The binder covers one broad face of the target, built mostly from strands. Its middle is greasy: L68, I69, L74, I76 and L92, with W109 and M111 alongside. Charge interrupts it at D71, R73, R78 and E94, and the loop residues H36, P37, Y38 and P114 lie at the margins. The target is a bacterial SnoaL-like domain-containing protein, and residues are numbered along each chain as shown.

Target sequence: MTATSEWLDGYLTAWRTKDADDIRAIFTDDAEYLFHPYDAEPLRGIDAIIASWQEPEPAEPVVDFEVLIEDDRLGIVRGRTEYPGHATYLNLWEVHLAGDGRARRFVEWYMTVPDDDDAAVAAGATGGDVTS

The binder is a 94-residue minibinder that meets this face with helices 2 and 3. On helix 2, Q39 sits against the target's M111, L46 against L92, and I50 against L68, I69 and I76, while E47 pairs with R78. On helix 3, R55 pairs with D71, M62 and I65 cover the greasy middle, and W66 reaches H36, P37, Y38 and W109.

Starting binder sequence: SSTEALEEYLEFLEEVFEEYKELVEDGEITFEEAKQIFQELLGEFLEEFIEDMNRAQAIRTMNVIWDVQNAKSIEEVEEYLEEFEEFVEEELEE

The structures and binding outcomes described here all come from computer prediction; none has been measured. Each variant is compared with the incumbent, the best design so far.

The first variant carries L46R and Q69G. Under this pair, predicted affinity for the target goes down, and the incumbent stays. In the incumbent, the binder's L46 rests on the target's L92, while Q69 touches M111 and hydrogen-bonds to the backbone of Y110. The model settles on no reliable pose for the variant. A likely reason is that arginine brings charge to a greasy contact while glycine has no side chain to replace glutamine's, but the two effects are not separated.

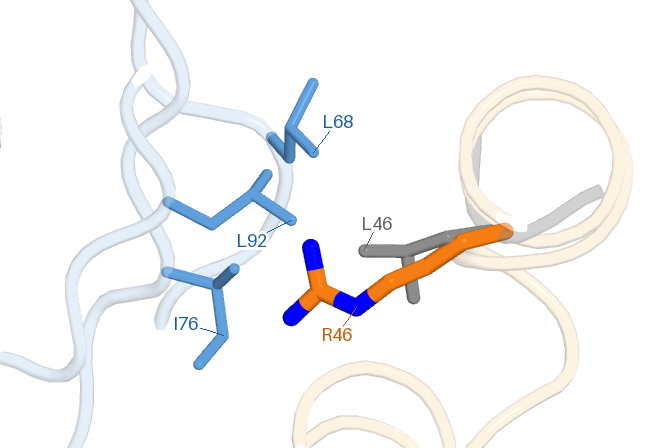
L46R in orange over the old leucine in gray, laid onto the earlier design's pose, with the target's L68, I76 and L92 in blue. Dashes in these pictures mark polar contacts in a single prediction; only those that persist from model to model count as bonds in the text.

The next variant combines R55Y and I65V, both on helix 3. After these swaps, the binder is predicted to show a loss in affinity relative to the running best, so neither is kept. R55 forms a salt bridge with the target's D71 and lies along L74, though the like-charged R73 is close. I65 covers W109 and M111. Tyrosine cannot replace arginine's positive charge, and valine is smaller than isoleucine; either may contribute. The variant's own contacts are not predicted with confidence.

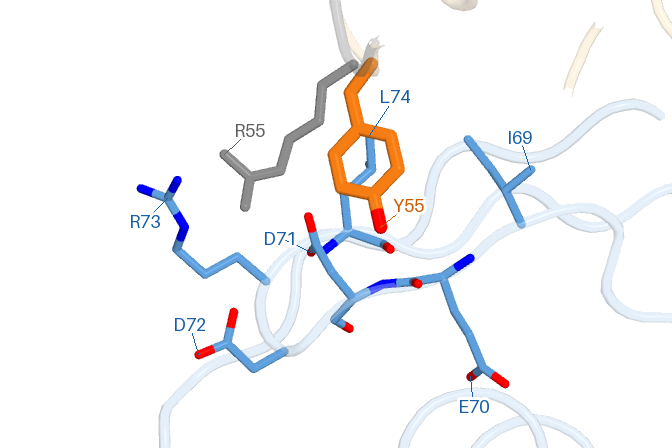
R55Y laid onto the earlier design's pose, near the target's I69, E70, D71, D72, R73 and L74.

I50L is a single swap on helix 2. My guess is that I50L weakens binding, and the incumbent remains. I50 sits on the target's L68, I69 and I76. Leucine is just as greasy and about as large, so the loss may come from its different branching, which places the bulk differently. With no dependable pose for the variant, that stays an inference.

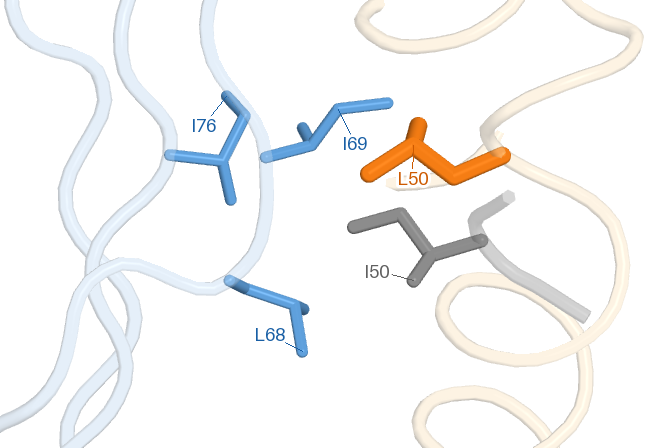
I50L beside the target's L68, I69 and I76.

R55Y returns, this time with I59F. Against the target, R55Y with I59F makes for a worse predicted binder, and the incumbent is unchanged. R55 again gives up its charge pairing with the target's D71, and I59, which rests against E94, becomes a larger aromatic. The extra bulk may be hard to fit, but no trustworthy pose shows where either new ring goes, and the pair cannot be split.

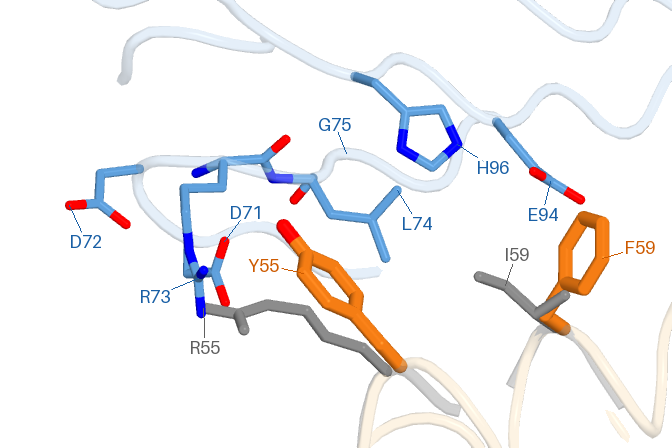
R55Y and I59F laid onto the earlier design's pose, with the target's D71, D72, R73, L74, G75, E94 and H96.

M62F tests the centre of helix 3 by itself. Under M62F, predicted affinity for the target goes down, so M62 stays. This methionine touches the target's I76, L92, W93 and E94 at once. Phenylalanine is greasy too, but its rigid ring may follow that mixed surface less well than a flexible methionine. The model gives no firm pose to confirm this.

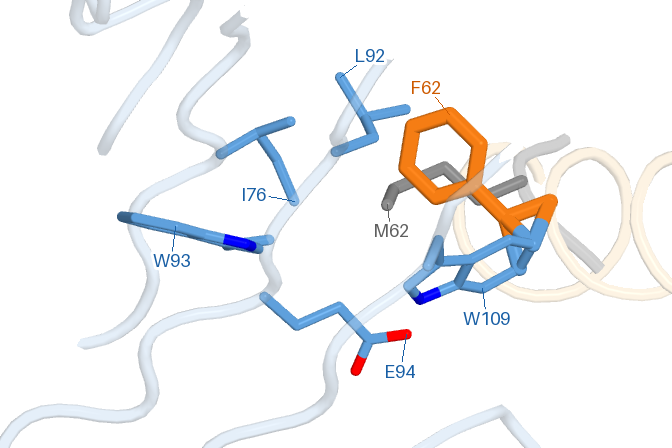
M62F with the target's I76, L92, W93, E94 and W109.

D67A removes a charge on helix 3. After D67A, the binder is predicted to show a loss in affinity relative to the running best, and D67 is retained. The aspartate makes only a faint contact with the target's Y38, too little to account for the result. Nor is there a confident variant pose to supply another explanation.

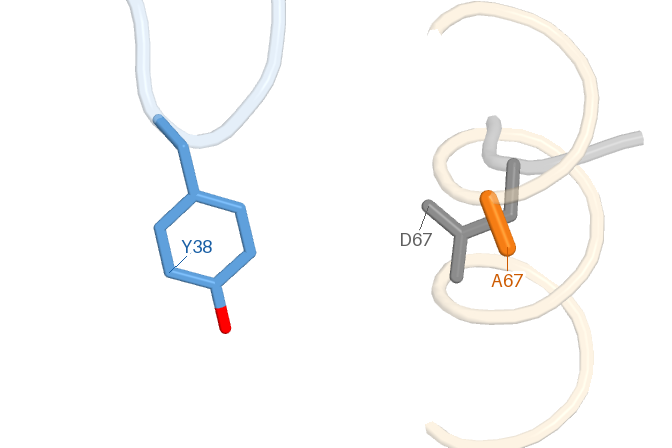
D67A close to the target's Y38.

E47V and R55I replace two charged residues with greasy ones. My guess is that this pair strengthens binding, and both swaps carry forward into a new incumbent. The salt bridges to the target's R78 and D71 disappear. V47 still lies on R78, while I55 now covers I69, E70, L74, G75 and I76. The pose shifts: I59 gains I76, but M62 leaves E94 and Q69 loses its contacts with Y110 and M111. The wider greasy contact at 55 may outweigh the lost charge pairs, though the swaps are not tested apart.

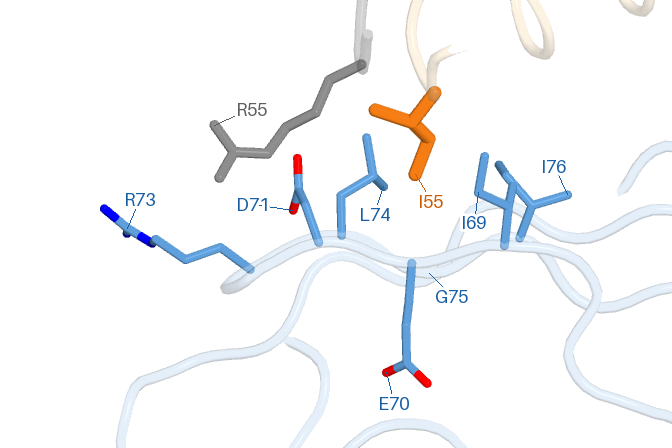
R55I among the target's I69, E70, D71, R73, L74, G75 and I76.

I59L and M62L change two neighbouring contacts on helix 3. Against the target, this pair makes for a far worse predicted binder, and the incumbent holds. I59 sits on the target's L74, I76 and E94, and M62 on I76, L92 and W109. Both replacements remain greasy, so polarity is not the issue; altered side-chain shape is a possible cause. The variant has no reliable pose, and neither swap can be blamed alone.

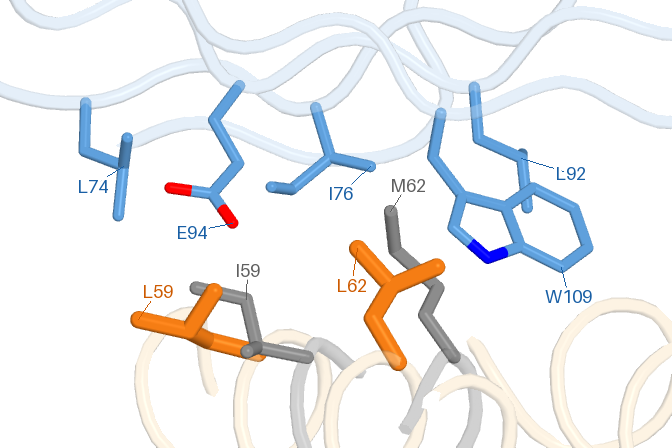
I59L and M62L beside the target's L74, I76, L92, E94 and W109.

E40K and I50L both fall on helix 2. Under these swaps, predicted affinity for the target drops sharply, and neither is carried forward. E40 rests on the target's P114, and I50 on L68 and I69. I50L has already been predicted to weaken the earlier incumbent, which makes it a plausible contributor here. The share due to reversing the charge at 40 is unknown, and the contacts after the swaps are not resolved.

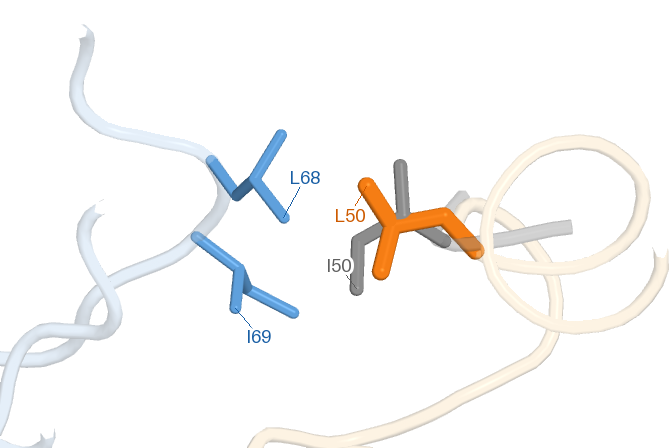
I50L with the target's L68 and I69.

E33Q neutralizes a residue near the edge of the interface. After E33Q, the binder is predicted to show near parity in affinity with the running best, which stays as it was. E33 has its negative charge close to the target's D118. Glutamine removes that repulsion but finds no steady contact of its own, perhaps because this edge contributes little.

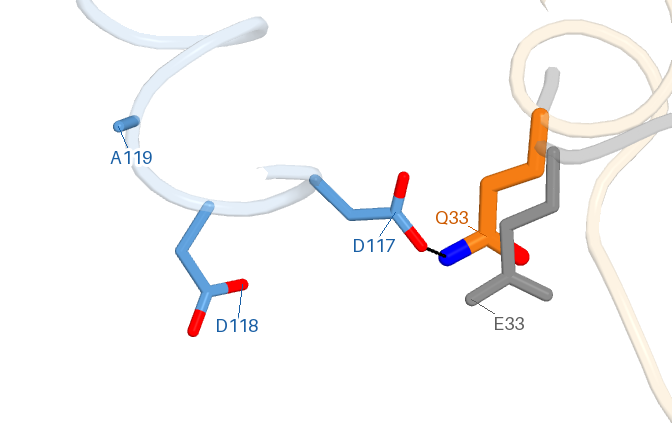
E33Q near the target's D117, D118 and A119.

G43F puts a large aromatic on helix 2 where there was no side chain. My guess is that G43F strengthens binding by a wide margin, and it becomes part of the new incumbent. G43 has no steady contact with the target; F43 covers L90, L92 and W109. The pose shifts as well, with Q36 reaching M111 and Q69 hydrogen-bonding to W109, while M62 lets go of W109. Filling a greasy area with a greasy ring is the likely benefit, and here the swap stands alone.

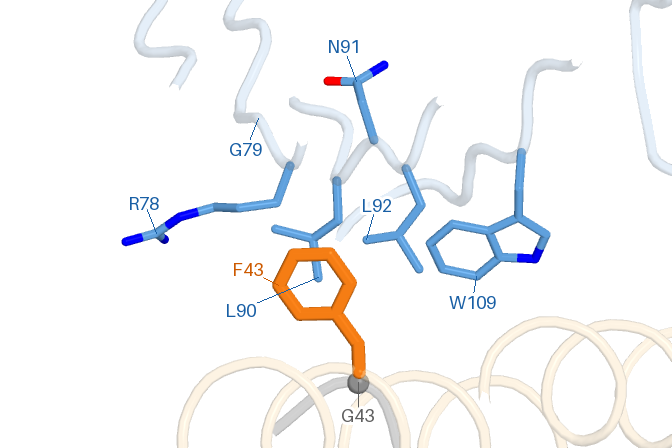
G43F with the target's R78, G79, L90, N91, L92 and W109.

F43G and I55R put back the starting residues at both positions, while V47 remains. Against the target, this pair makes for a far worse predicted binder, so F43 and I55 are kept. F43 covers the target's L90, L92 and W109; I55 covers I69, E70, D71, L74, G75 and I76. Glycine gives up the aromatic contact, and arginine swaps greasy surface for charge. The loss fits the earlier gain from G43F, but the cost of I55R is not isolated, and the pose is uncertain.

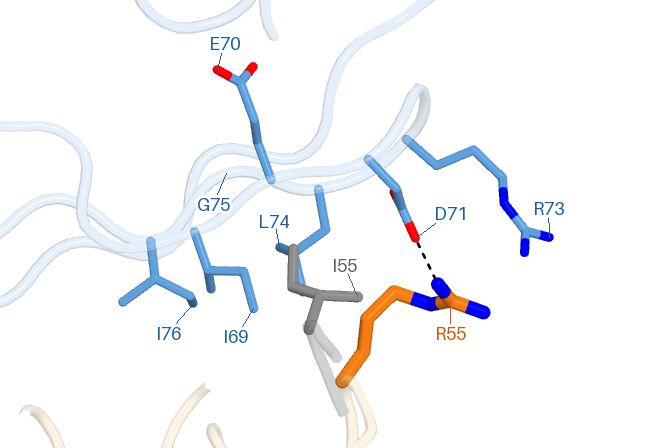
I55R near the target's I69, E70, D71, R73, L74, G75 and I76.

A58V and I59L sit side by side on helix 3. Under this pair, predicted affinity for the target goes down, and the incumbent stands. V58 turns a faint touch on the target's I69 into fuller contact with I69 and I76. L59 keeps L74, I76 and E94, while I55 loses G75. That small loss hardly explains the outcome; added bulk at 58 may disturb the fit, but the contacts do not settle it.

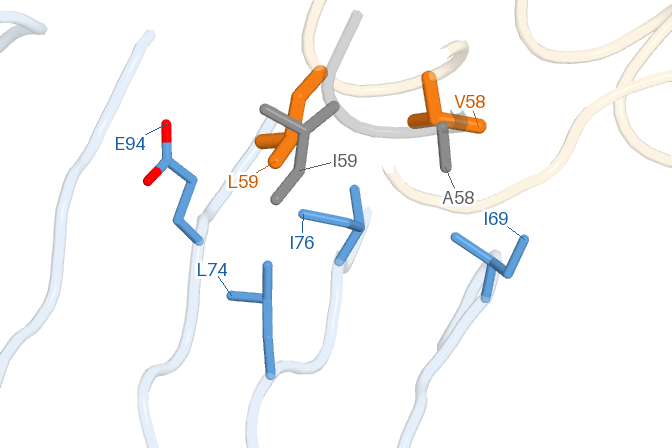
A58V and I59L with the target's I69, L74, I76 and E94.

F43D and I65Y alter both helices. After these swaps, the binder is predicted to show a large loss in affinity relative to the running best, and both are dropped. D43 gains a salt bridge with the target's R78 and keeps L90, but gives up L92 and W109. Y65 holds W109 and adds L92. A small charged side chain may be a poor substitute for a greasy ring at 43, even with the new charge pair, though I65Y could share the blame.

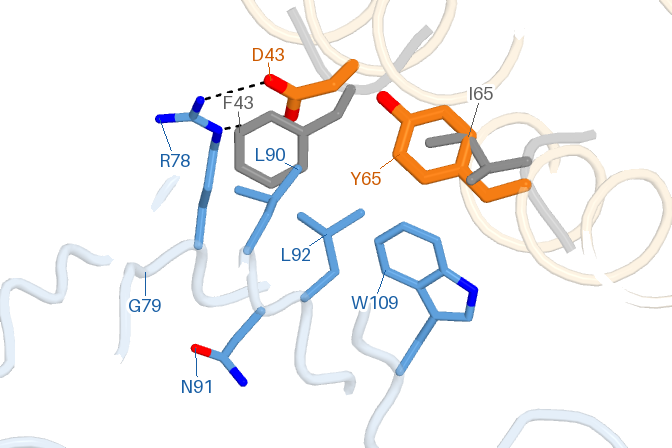
F43D and I65Y beside the target's R78, G79, L90, N91, L92 and W109.

M53P falls in the loop between the helices, and I65V on helix 3. My guess is that the two together weaken binding badly, and the incumbent is unchanged. M53 only grazes the target's I69, and P53 has no steady contact. V65 still touches W109, but F43 loses that tryptophan and Q36 loses M111 and T112. Proline's rigidity may disturb how the helices sit, but I65V is not ruled out as a cause.

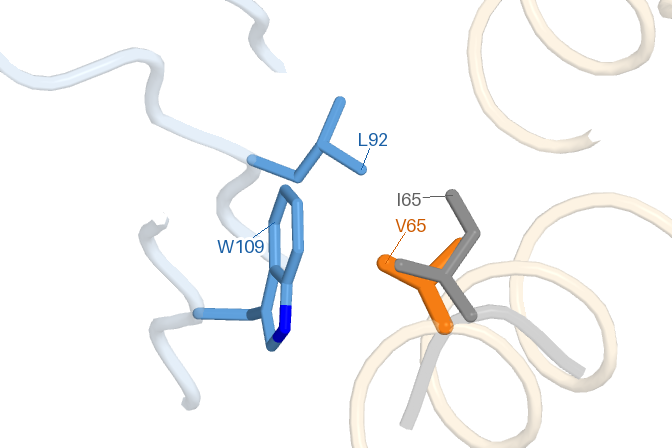
I65V facing the target's L92 and W109.

F43Y and L46P are both on helix 2. Against the target, this pair makes for a worse predicted binder, so F43 and L46 remain. Y43 keeps L90, L92 and W109 and adds hydrogen bonds to the target's R78 and the backbone of G79. P46 loses L92 and barely reaches L68. Proline is smaller than leucine and suits the middle of a helix poorly, so it is the likelier problem; F43Y alone remains untested.

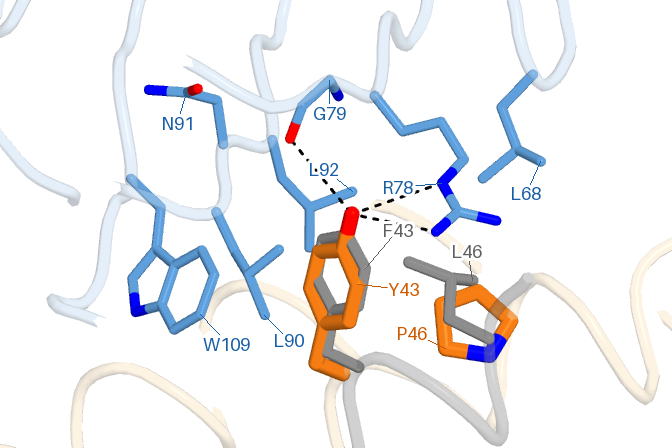
F43Y and L46P with the target's L68, R78, G79, L90, N91, L92 and W109.

V47S and I50V trim two side chains on helix 2. Under this pair, predicted affinity for the target holds roughly steady, and the incumbent is kept. S47 exchanges packing on the target's R78 for a hydrogen bond to it, and V50 stays on L68 and I69. Valine shares isoleucine's branching close to the backbone, which may help it fit where leucine does not. Two opposing effects could also cancel.

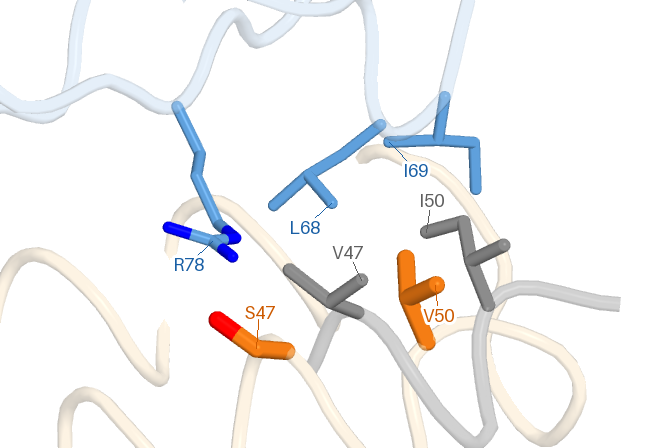
V47S and I50V near the target's L68, I69 and R78.

N63L places a greasy side chain near the target's loop. After N63L, the binder is predicted to show about the same affinity as the running best, and N63 stays. N63 barely reaches Y38, while L63 covers P37 and Y38. Elsewhere, Q36 loses M111 and T112, and F43 loses W109. The new greasy contact may be offset by those losses.

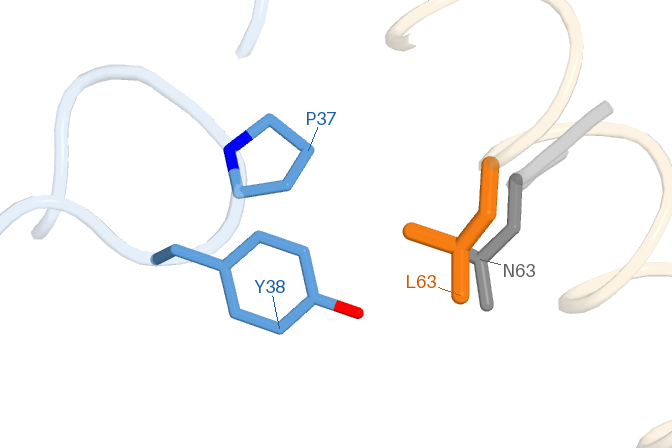
N63L against the target's P37 and Y38.

I37A shortens a helix 2 side chain. My guess is that I37A leaves binding essentially unchanged, and the incumbent stays in place. Neither I37 nor A37 has a steady contact with the target, so a smaller side chain has little to lose at the interface.

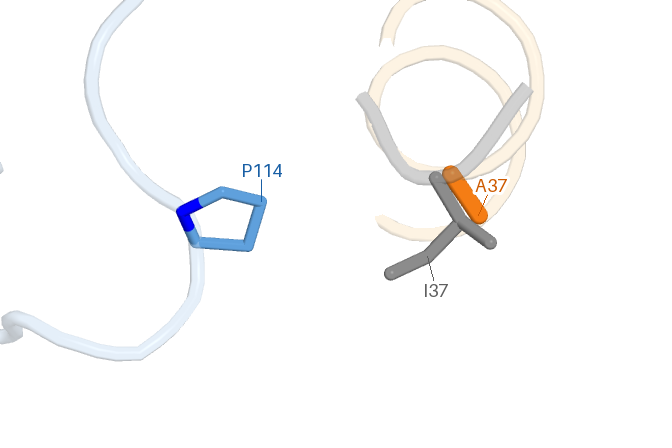
I37A in the region of the target's P114.

The overall best is therefore the starting design with E47V, R55I and G43F, predicted to bind far better than the start.

Final binder sequence: SSTEALEEYLEFLEEVFEEYKELVEDGEITFEEAKQIFQELLFEFLVEFIEDMNIAQAIRTMNVIWDVQNAKSIEEVEEYLEEFEEFVEEELEE

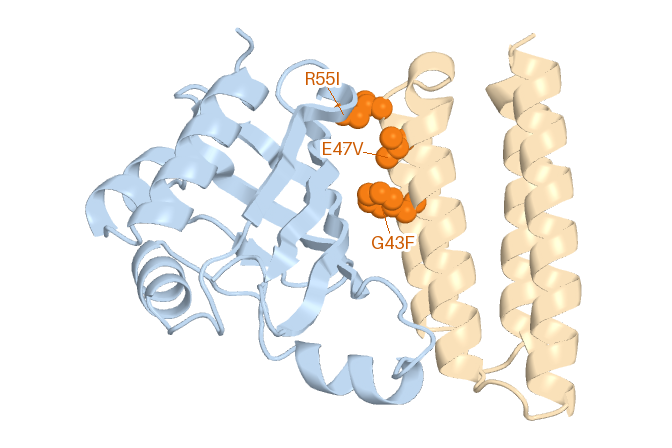
The whole final complex, with the target in pale blue, the binder in pale orange and the side chains that differ from the start as orange spheres.

What the predictions favor for this target is a greasy, well-shaped surface across the strands. Position 43 has the clearest case: a large aromatic there covers the target's L90, L92 and W109, and the gain comes from that swap alone. Isoleucine at 55 reaches widely over I69 to I76, but its benefit arrives together with E47V. Position 47 seems more flexible, since valine and serine both engage R78, though serine is seen only alongside I50V.

Keep isoleucine at 50, where leucine alone is predicted to be worse and valine looks tolerable in a pair. Keep methionine at 62; phenylalanine alone costs affinity there. L46, I59 and I65 are best left greasy and unchanged, with the caution that every swap tried at them came with another. D67 also merits keeping, although its contacts do not say why.

Avoid trading greasy contacts in the middle for charge, and be wary of proline at 46 or 53; both ideas rest on paired swaps. A new contact is no guarantee of a gain, as N63L shows. Positions 33 and 37 appear to matter little to the predicted binding, which leaves them freer for other design needs.